# Designing a minibinder against 2-phospho-L-lactate guanylyltransferase

This site on 2-phospho-L-lactate guanylyltransferase from Alphaproteobacteria mixes leucine, isoleucine and proline with acidic residues and several arginines. A binder has to cover nonpolar surface while accommodating charges that are costly to remove from water.

Target sequence: MLKEPRPGRVKTRLGRDIGLTTAAWWFRHQTRRLIRRLEDPRWHLILAVSPDREGLQSRIWPEHIDRLPQGPGTLGDRMARMLRSTPGPTLVIGADIPAVTTSHIALAFQTLNQNASVLGPAPDGGYWLVGLKHPARARQTLFQHVRWSTRHALQDTAKTLPEPTALTATLQDIDTAKDL

Starting binder, 93 residues: DDDDDDDDERSARRALALLRRILAGSSARTRRRMYRLFRNFVRAIRARDPAAAAQAFRDLYFALWRVVPPRNRRALRAFFRRLRPLFYRRIDN

Co-folded model of the target and the binder:
Amino acid sequence: MLKEPRPGRVKTRLGRDIGLTTAAWWFRHQTRRLIRRLEDPRWHLILAVSPDREGLQSRIWPEHIDRLPQGPGTLGDRMARMLRSTPGPTLVIGADIPAVTTSHIALAFQTLNQNASVLGPAPDGGYWLVGLKHPARARQTLFQHVRWSTRHALQDTAKTLPEPTALTATLQDIDTAKDL
Amino acid sequence: DDDDDDDDERSARRALALLRRILAGSSARTRRRMYRLFRNFVRAIRARDPAAAAQAFRDLYFALWRVVPPRNRRALRAFFRRLRPLFYRRIDN
């Protein structure tokens, strides 16, 4: 899921550590690299953008990659909405995961062959990936009562996922100045 | 303004023409459903209702992807590229 990188609109841990303008420039560059790295004929890559208007208007992302507006609400509301809209196995990944490769994405889809859901842990107790085998079947409780932006986010999210749930690779997202 | 309305009307007509071409091989029932979803989007834009417009955009996107054959997917992407300006020129006015 992507956000328009603007001062005061970049809501990442990185923006808090090094100033919002610098974080916005860095986020834009890394997001374009991520998109190019993850293009693959094995899946349909879609940019889920927020805020809706700015994300649909933005020229910083490739025009050949489809965009969808996330709509209103919390992070949980937006992720649930995007997942429920999809017709088959679906992964949601973060916007800035420097180490992610097509092999990581393929493994996560493969994990859904034997599991109803998948999570990719981040070292800080969050996660960089969540996926559902049958997203249209997701319960209304999906992503409810999650302590977002805390070390509890992965555990809280896992309680809301259809079982069985598996973990895939642990990858770090860029949330701090130390990672630059 | 009147100039914005004229530009949006021309954009909507061009998008509709492309949608008709994309759906030419589809059943009458499928065409009626897709035209209804397209009208829902246009109606939400005219009403300046951002939540309804975003929902109609997503509904139309996934409905069309399910019925459009792979050879027409380039035209489908072009159709949605034409819809985006209707969204961002009108919704926050």

Nothing here has been assayed: all structures and effects on binding are a model's predictions.

At the start, the binder's third helix lies across target Ile46, Leu68 and Pro69, and its fourth helix meets target Arg53, Leu56 and Glu63. Each candidate mutates the running best, initially this starting binder, and is compared with it.

1. Isoleucine in place of Ala54, with alanine in place of Phe62, gives a far poorer predicted binder. In the starting design, Ala54 rests on target Pro69, and Phe62 covers target Ile46, Leu68, Ser85 and Thr86. The candidate cannot be placed reliably on the target. Crowding at 54 and lost nonpolar cover at 62 are both plausible causes.

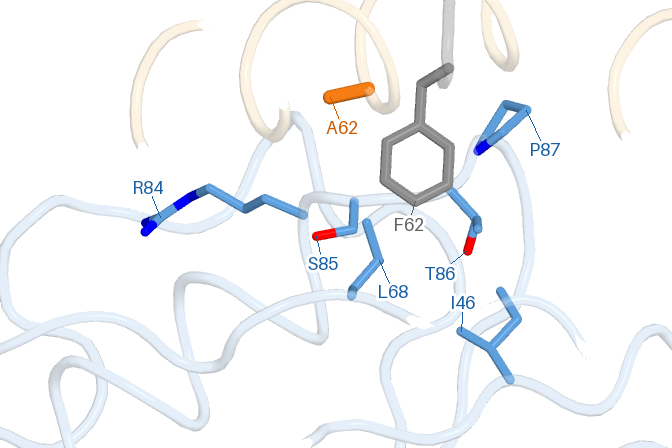
Alanine in place of Phe62 near target Ile46, Leu68 and Ser85, with the old side chain gray, the new one orange and target residues blue. The close-ups each come from a single predicted structure, whose polar contacts are dashed; a bond that most other predictions lack is treated as absent in the text.

2. With serine in place of Tyr61 and aspartate in place of Arg84, predicted affinity decreases sharply. Tyr61 ordinarily hydrogen-bonds to target His44 and Asp66 and lies against Ile46 and Leu68, while binder Arg84 pairs with target Glu63. No dependable arrangement emerges, so removing the ring and bringing an acid toward Glu63 both remain suspects.

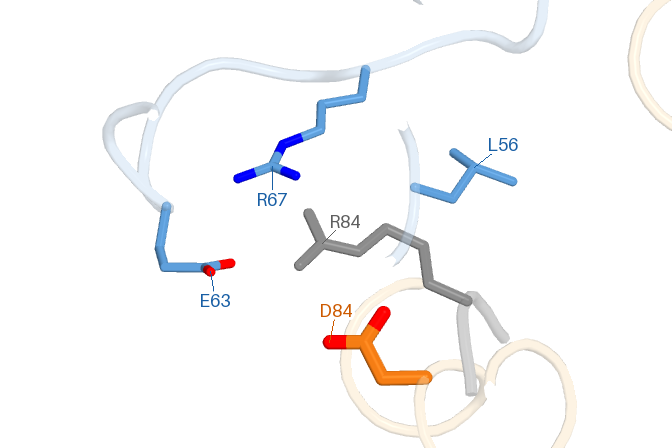
Aspartate in place of Arg84, overlaid on the earlier pose beside target Leu56, Glu63 and Arg67.

3. Tyrosine in place of Phe57, together with histidine in place of Tyr88, comes out ahead in the prediction, and both mutations are carried forward. Tyr57 keeps target Leu68 and Pro69 and adds Leu56. His88 only grazes target Arg53, whereas tyrosine also reaches Leu56 and Gln57, and binder Asp92 loses its salt bridge to that arginine. Broader packing at 57 may help, but neither mutation can be credited alone.

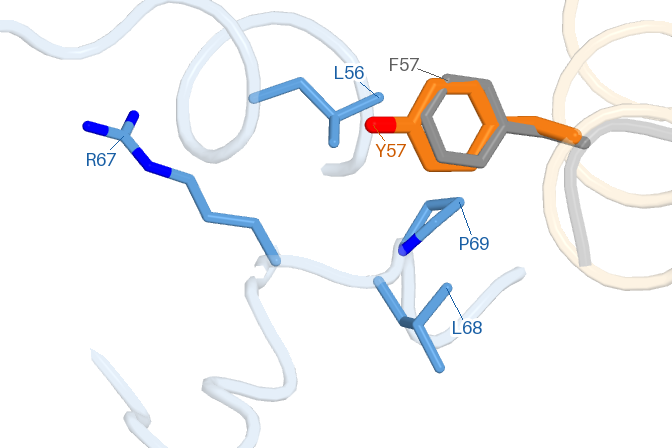
Tyrosine in place of Phe57, with target Leu56, Leu68 and Pro69.

4. Aspartate in place of Asn93 leaves predicted affinity about level and is not kept. Neither side chain has a lasting target contact, so the extra charge at the binder's end probably stays in water.

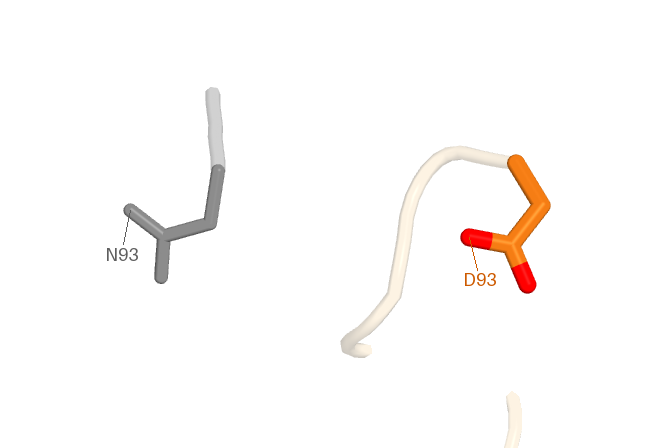
Aspartate in place of Asn93, with the old binder overlaid on the new pose and no target residue close enough to draw.

5. Glutamine in place of Arg77 ties in the prediction, so arginine stays. Both lie against target Asp66, and glutamine hydrogen-bonds to it and to the target's His64 backbone. Such bonds may merely replace those made with water.

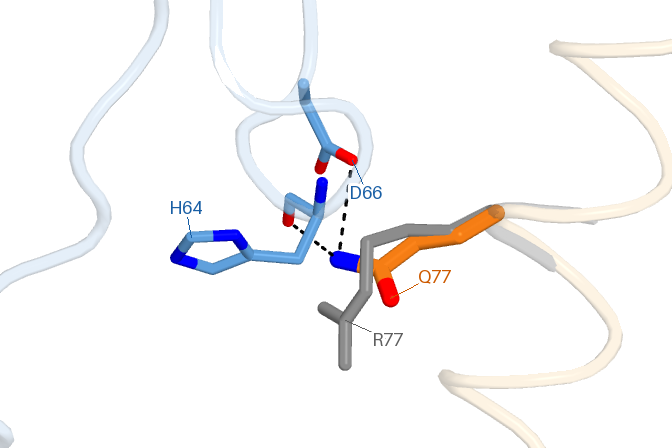
Glutamine in place of Arg77, beside target His64 and Asp66.

6. Leucine in place of Phe87 comes out far behind in the prediction. The phenylalanine, on the fourth helix, sits against target Arg53 and Leu56, whereas leucine meets Leu56 and Pro69. Binder Tyr57 also loses target Leu56. Nonpolar character alone seems insufficient here, and the broad, flat ring may matter.

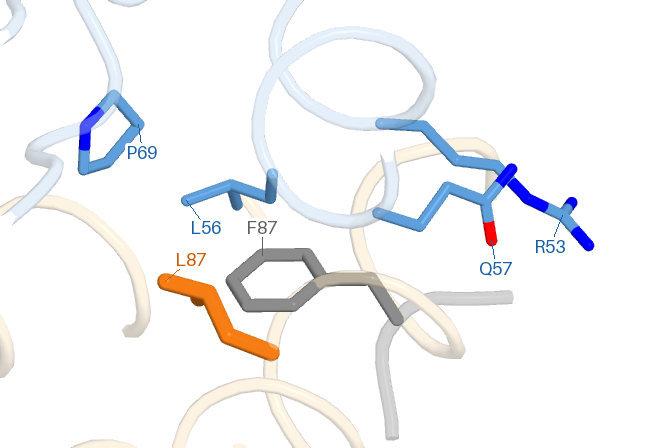
Leucine in place of Phe87, among target Arg53, Leu56, Gln57 and Pro69.

7. With isoleucine in place of Arg58, predicted affinity increases, and this candidate becomes the running best. The arginine hydrogen-bonds to the backbone of target Pro69 but sits close to the target's positive Arg81. Isoleucine gives up that bond and nestles against target Leu68, Arg81 and Met82. Nearby, binder Pro50 and Ala51 reach target Pro72, and binder Gln55 bonds to target Ser85. Relief of repulsion and closer seating of the third helix probably both contribute.

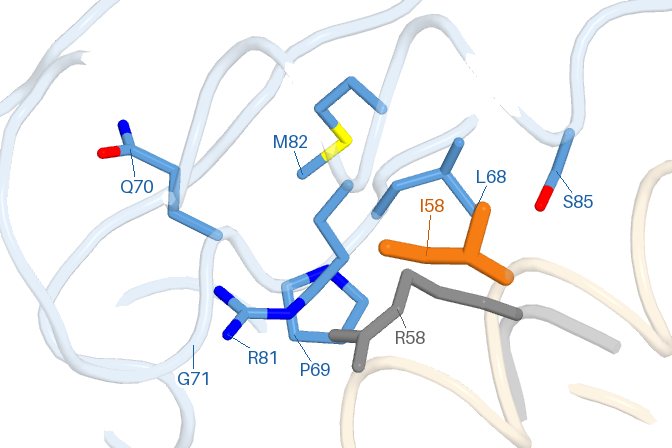
Isoleucine in place of Arg58, with target Leu68, Pro69, Arg81 and Met82.

8. Aspartate in place of Asn93, tried on the new running best, makes no appreciable predicted difference and is set aside. Unlike asparagine, it brushes target Pro51, apparently too lightly to matter.

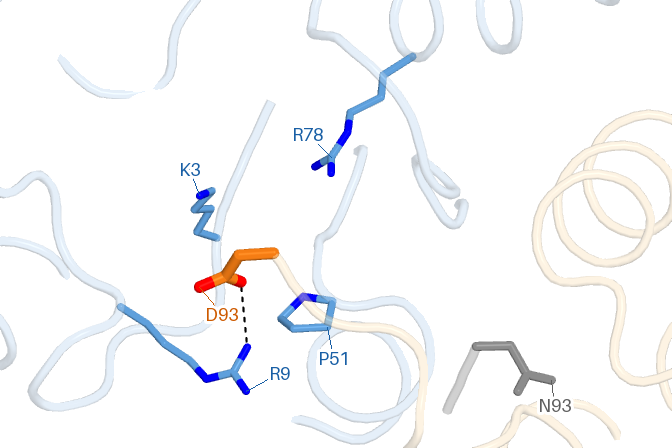
Aspartate in place of Asn93, with the old binder overlaid on the new pose near target Lys3, Arg9, Pro51 and Arg78.

9. Phenylalanine in place of His88 yields a poorer predicted binder. It retains histidine's contact with target Arg53, adds a backbone hydrogen bond there and reaches Gln57, while binder Arg84 loses its backbone bond to that glutamine. Candidate 8 loses the same bond without penalty, so the contacts do not explain the decline.

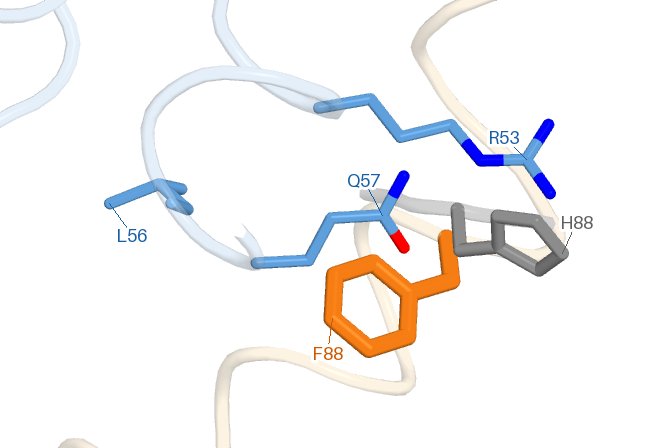
Phenylalanine in place of His88, beside target Arg53, Leu56 and Gln57.

10. Threonine in place of Asp59, plus histidine in place of Tyr61, comes out about even in the prediction, and neither is adopted. Position 59 loses its hydrogen bond to target Ser85. His61 stays against target Asp66 and Leu68 but lacks tyrosine's hydrogen bonds and its reach to His44 and Ile46. Those interactions appear dispensable here.

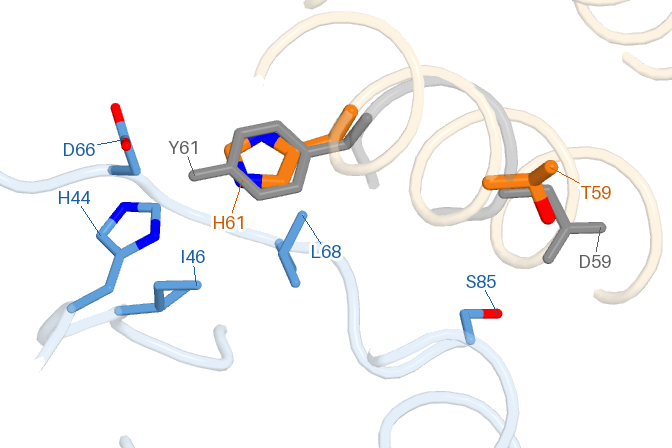
Histidine in place of Tyr61 and threonine in place of Asp59, with target His44, Asp66, Leu68 and Ser85.

11. Histidine in place of Phe87 causes a large decrease in predicted affinity. In the running best, phenylalanine spans target Asp52, Arg53, Leu56 and Pro69, of which histidine keeps only Asp52 and Leu56. Taken with the leucine result, this suggests a need for both ring size and nonpolar character.

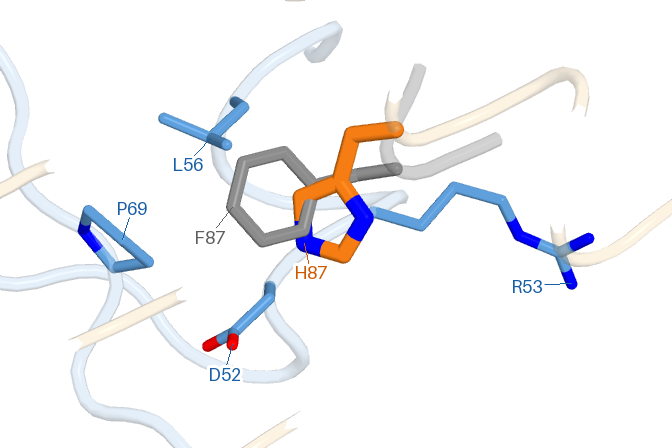
Histidine in place of Phe87, among target Asp52, Arg53, Leu56 and Pro69.

12. Phenylalanine in place of Tyr61 is a comparable predicted binder, and tyrosine remains. The ring still covers target His44, Ile46, Asp66 and Leu68 without the hydroxyl's hydrogen bonds, implying that packing is this position's main contribution.

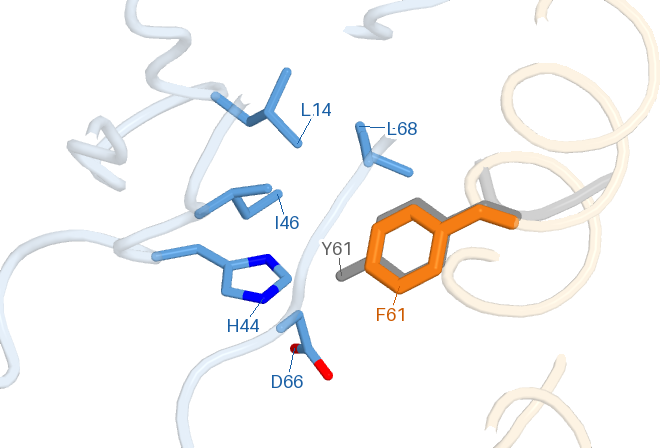
Phenylalanine in place of Tyr61, with target His44, Ile46, Asp66 and Leu68.

13. Combining histidine in place of Tyr61 with aspartate in place of Asn93 scarcely moves the prediction, and the running best stands. The smaller ring again holds only target Asp66 and Leu68, which seems enough, while position 93 has no stable partner before or after.

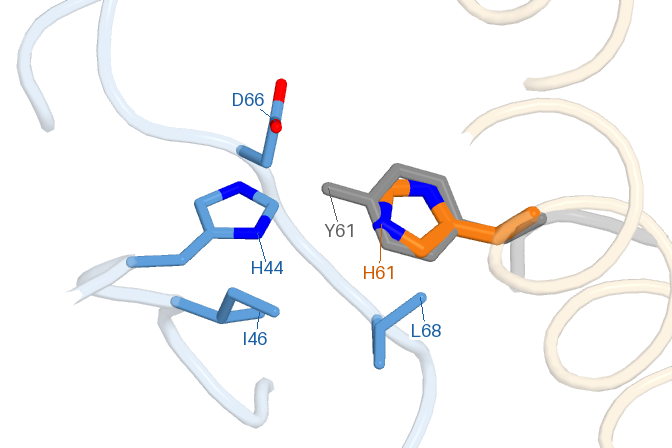
Histidine in place of Tyr61, near target His44, Ile46, Asp66 and Leu68.

14. With glutamine in place of Asp59, predicted affinity holds steady, and the mutation is dropped. The hydrogen bond to target Ser85 fades to a glancing contact, further evidence that it adds little.

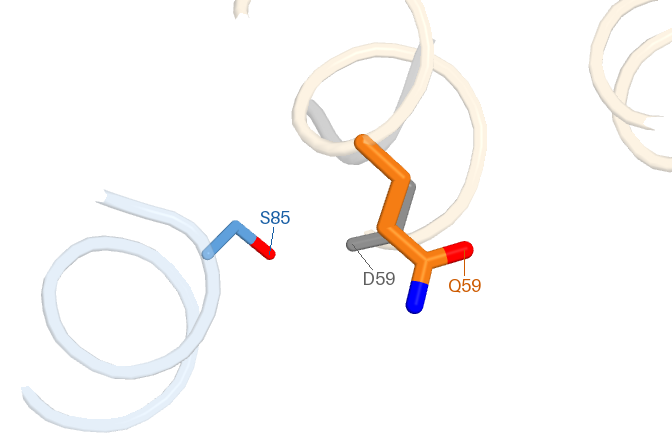
Glutamine in place of Asp59, beside target Ser85.

15. Arginine in place of Phe62, alongside leucine in place of Ile91, falls far behind in the prediction. Arg62 bonds to the backbone of target Arg84 but abandons Ile46, Leu68 and Thr86, and binder Ile58 also slips off target Leu68. Position 91 has no persistent contact either way, so charge at the nonpolar patch is the likelier cause, though it is not isolated.

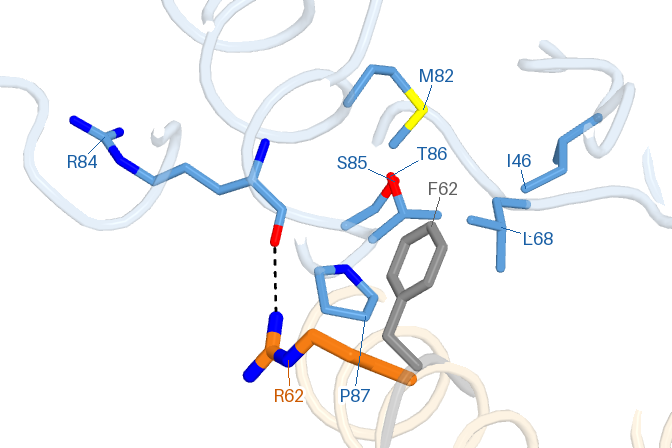
Arginine in place of Phe62, with target Ile46, Leu68, Arg84 and Ser85.

16. Alanine in place of Ile91 is neutral in the prediction and is not retained. Neither residue settles against the target, consistent with a loop position outside the interface.

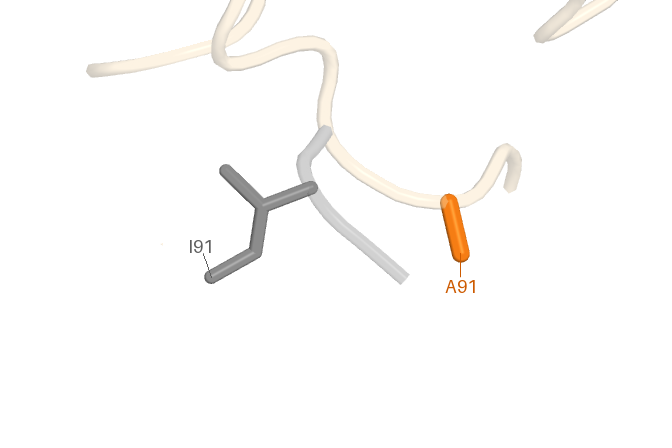
Alanine in place of Ile91, with the old binder overlaid on the new pose and no target residue near enough to show.

17. Leucine in place of Ala54 makes a much poorer predicted binder. Leucine extends beyond target Pro69 to Gly71 and Arg81, but binder Pro50 and Ala51 lose target Pro72, and binder Ile58 loses target Leu68. The added bulk probably props the helix away, which would also fit isoleucine in candidate 1.

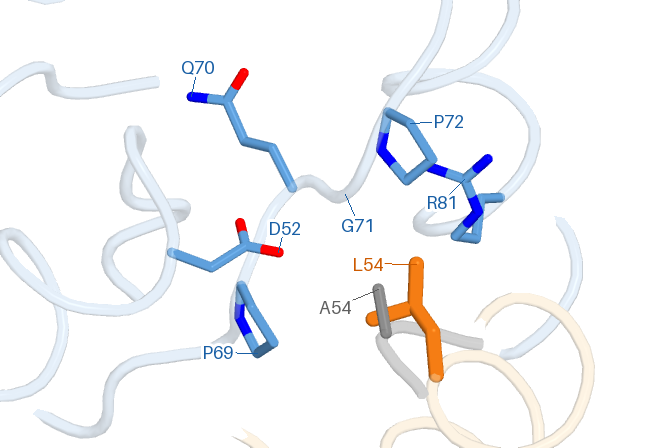
Leucine in place of Ala54, among target Pro69, Gly71, Pro72 and Arg81.

18. Methionine in place of Phe62 roughly matches the running best in predicted affinity, so phenylalanine stays. Methionine keeps target Ser85 and Thr86 but loses Ile46, Leu68 and Pro87. Lost packing alone is therefore unlikely to explain candidate 15, and a sizeable uncharged side chain may suffice.

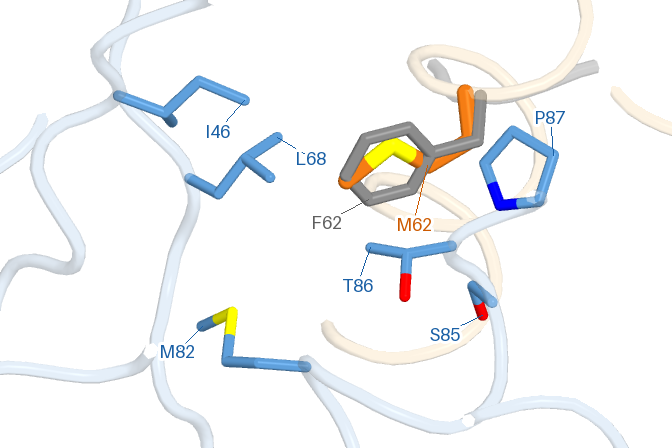
Methionine in place of Phe62, with target Ile46, Leu68, Ser85 and Thr86.

The overall best is candidate 7, carrying tyrosine in place of Phe57, isoleucine in place of Arg58 and histidine in place of Tyr88. It is a far better predicted binder than the start, with a confidently modelled interface.

Final sequence: DDDDDDDDERSARRALALLRRILAGSSARTRRRMYRLFRNFVRAIRARDPAAAAQAYIDLYFALWRVVPPRNRRALRAFFRRLRPLFHRRIDN

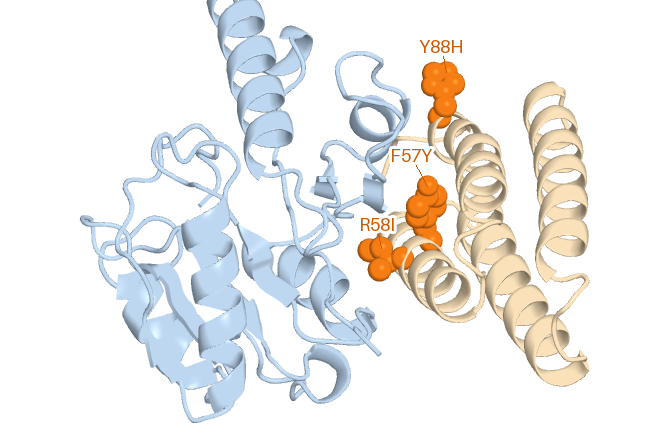
The final complex, with the target pale blue, the binder pale orange and side chains that differ from the start as orange spheres.

The predictions favor a largely nonpolar third-helix face seated closely over target Ile46, Leu68 and Pro69. On the binder, that means a small residue at 54, aromatic rings at 57 and 61, isoleucine rather than arginine at 58, and a large nonpolar side chain at 62. On the fourth helix they favor phenylalanine at 87, against target Leu56, and histidine over phenylalanine at 88. Binder Arg84 is prudent to keep opposite target Glu63, although it is never mutated alone.

Binder positions 59, 77, 91 and 93 tolerate the substitutions tried, and hydrogen bonds at 59, 61 and 77 make little predicted difference. The predictions argue against bulk at 54, positive charge beside target Arg81, a smaller or more polar residue at 87 and, less certainly, charge at 62.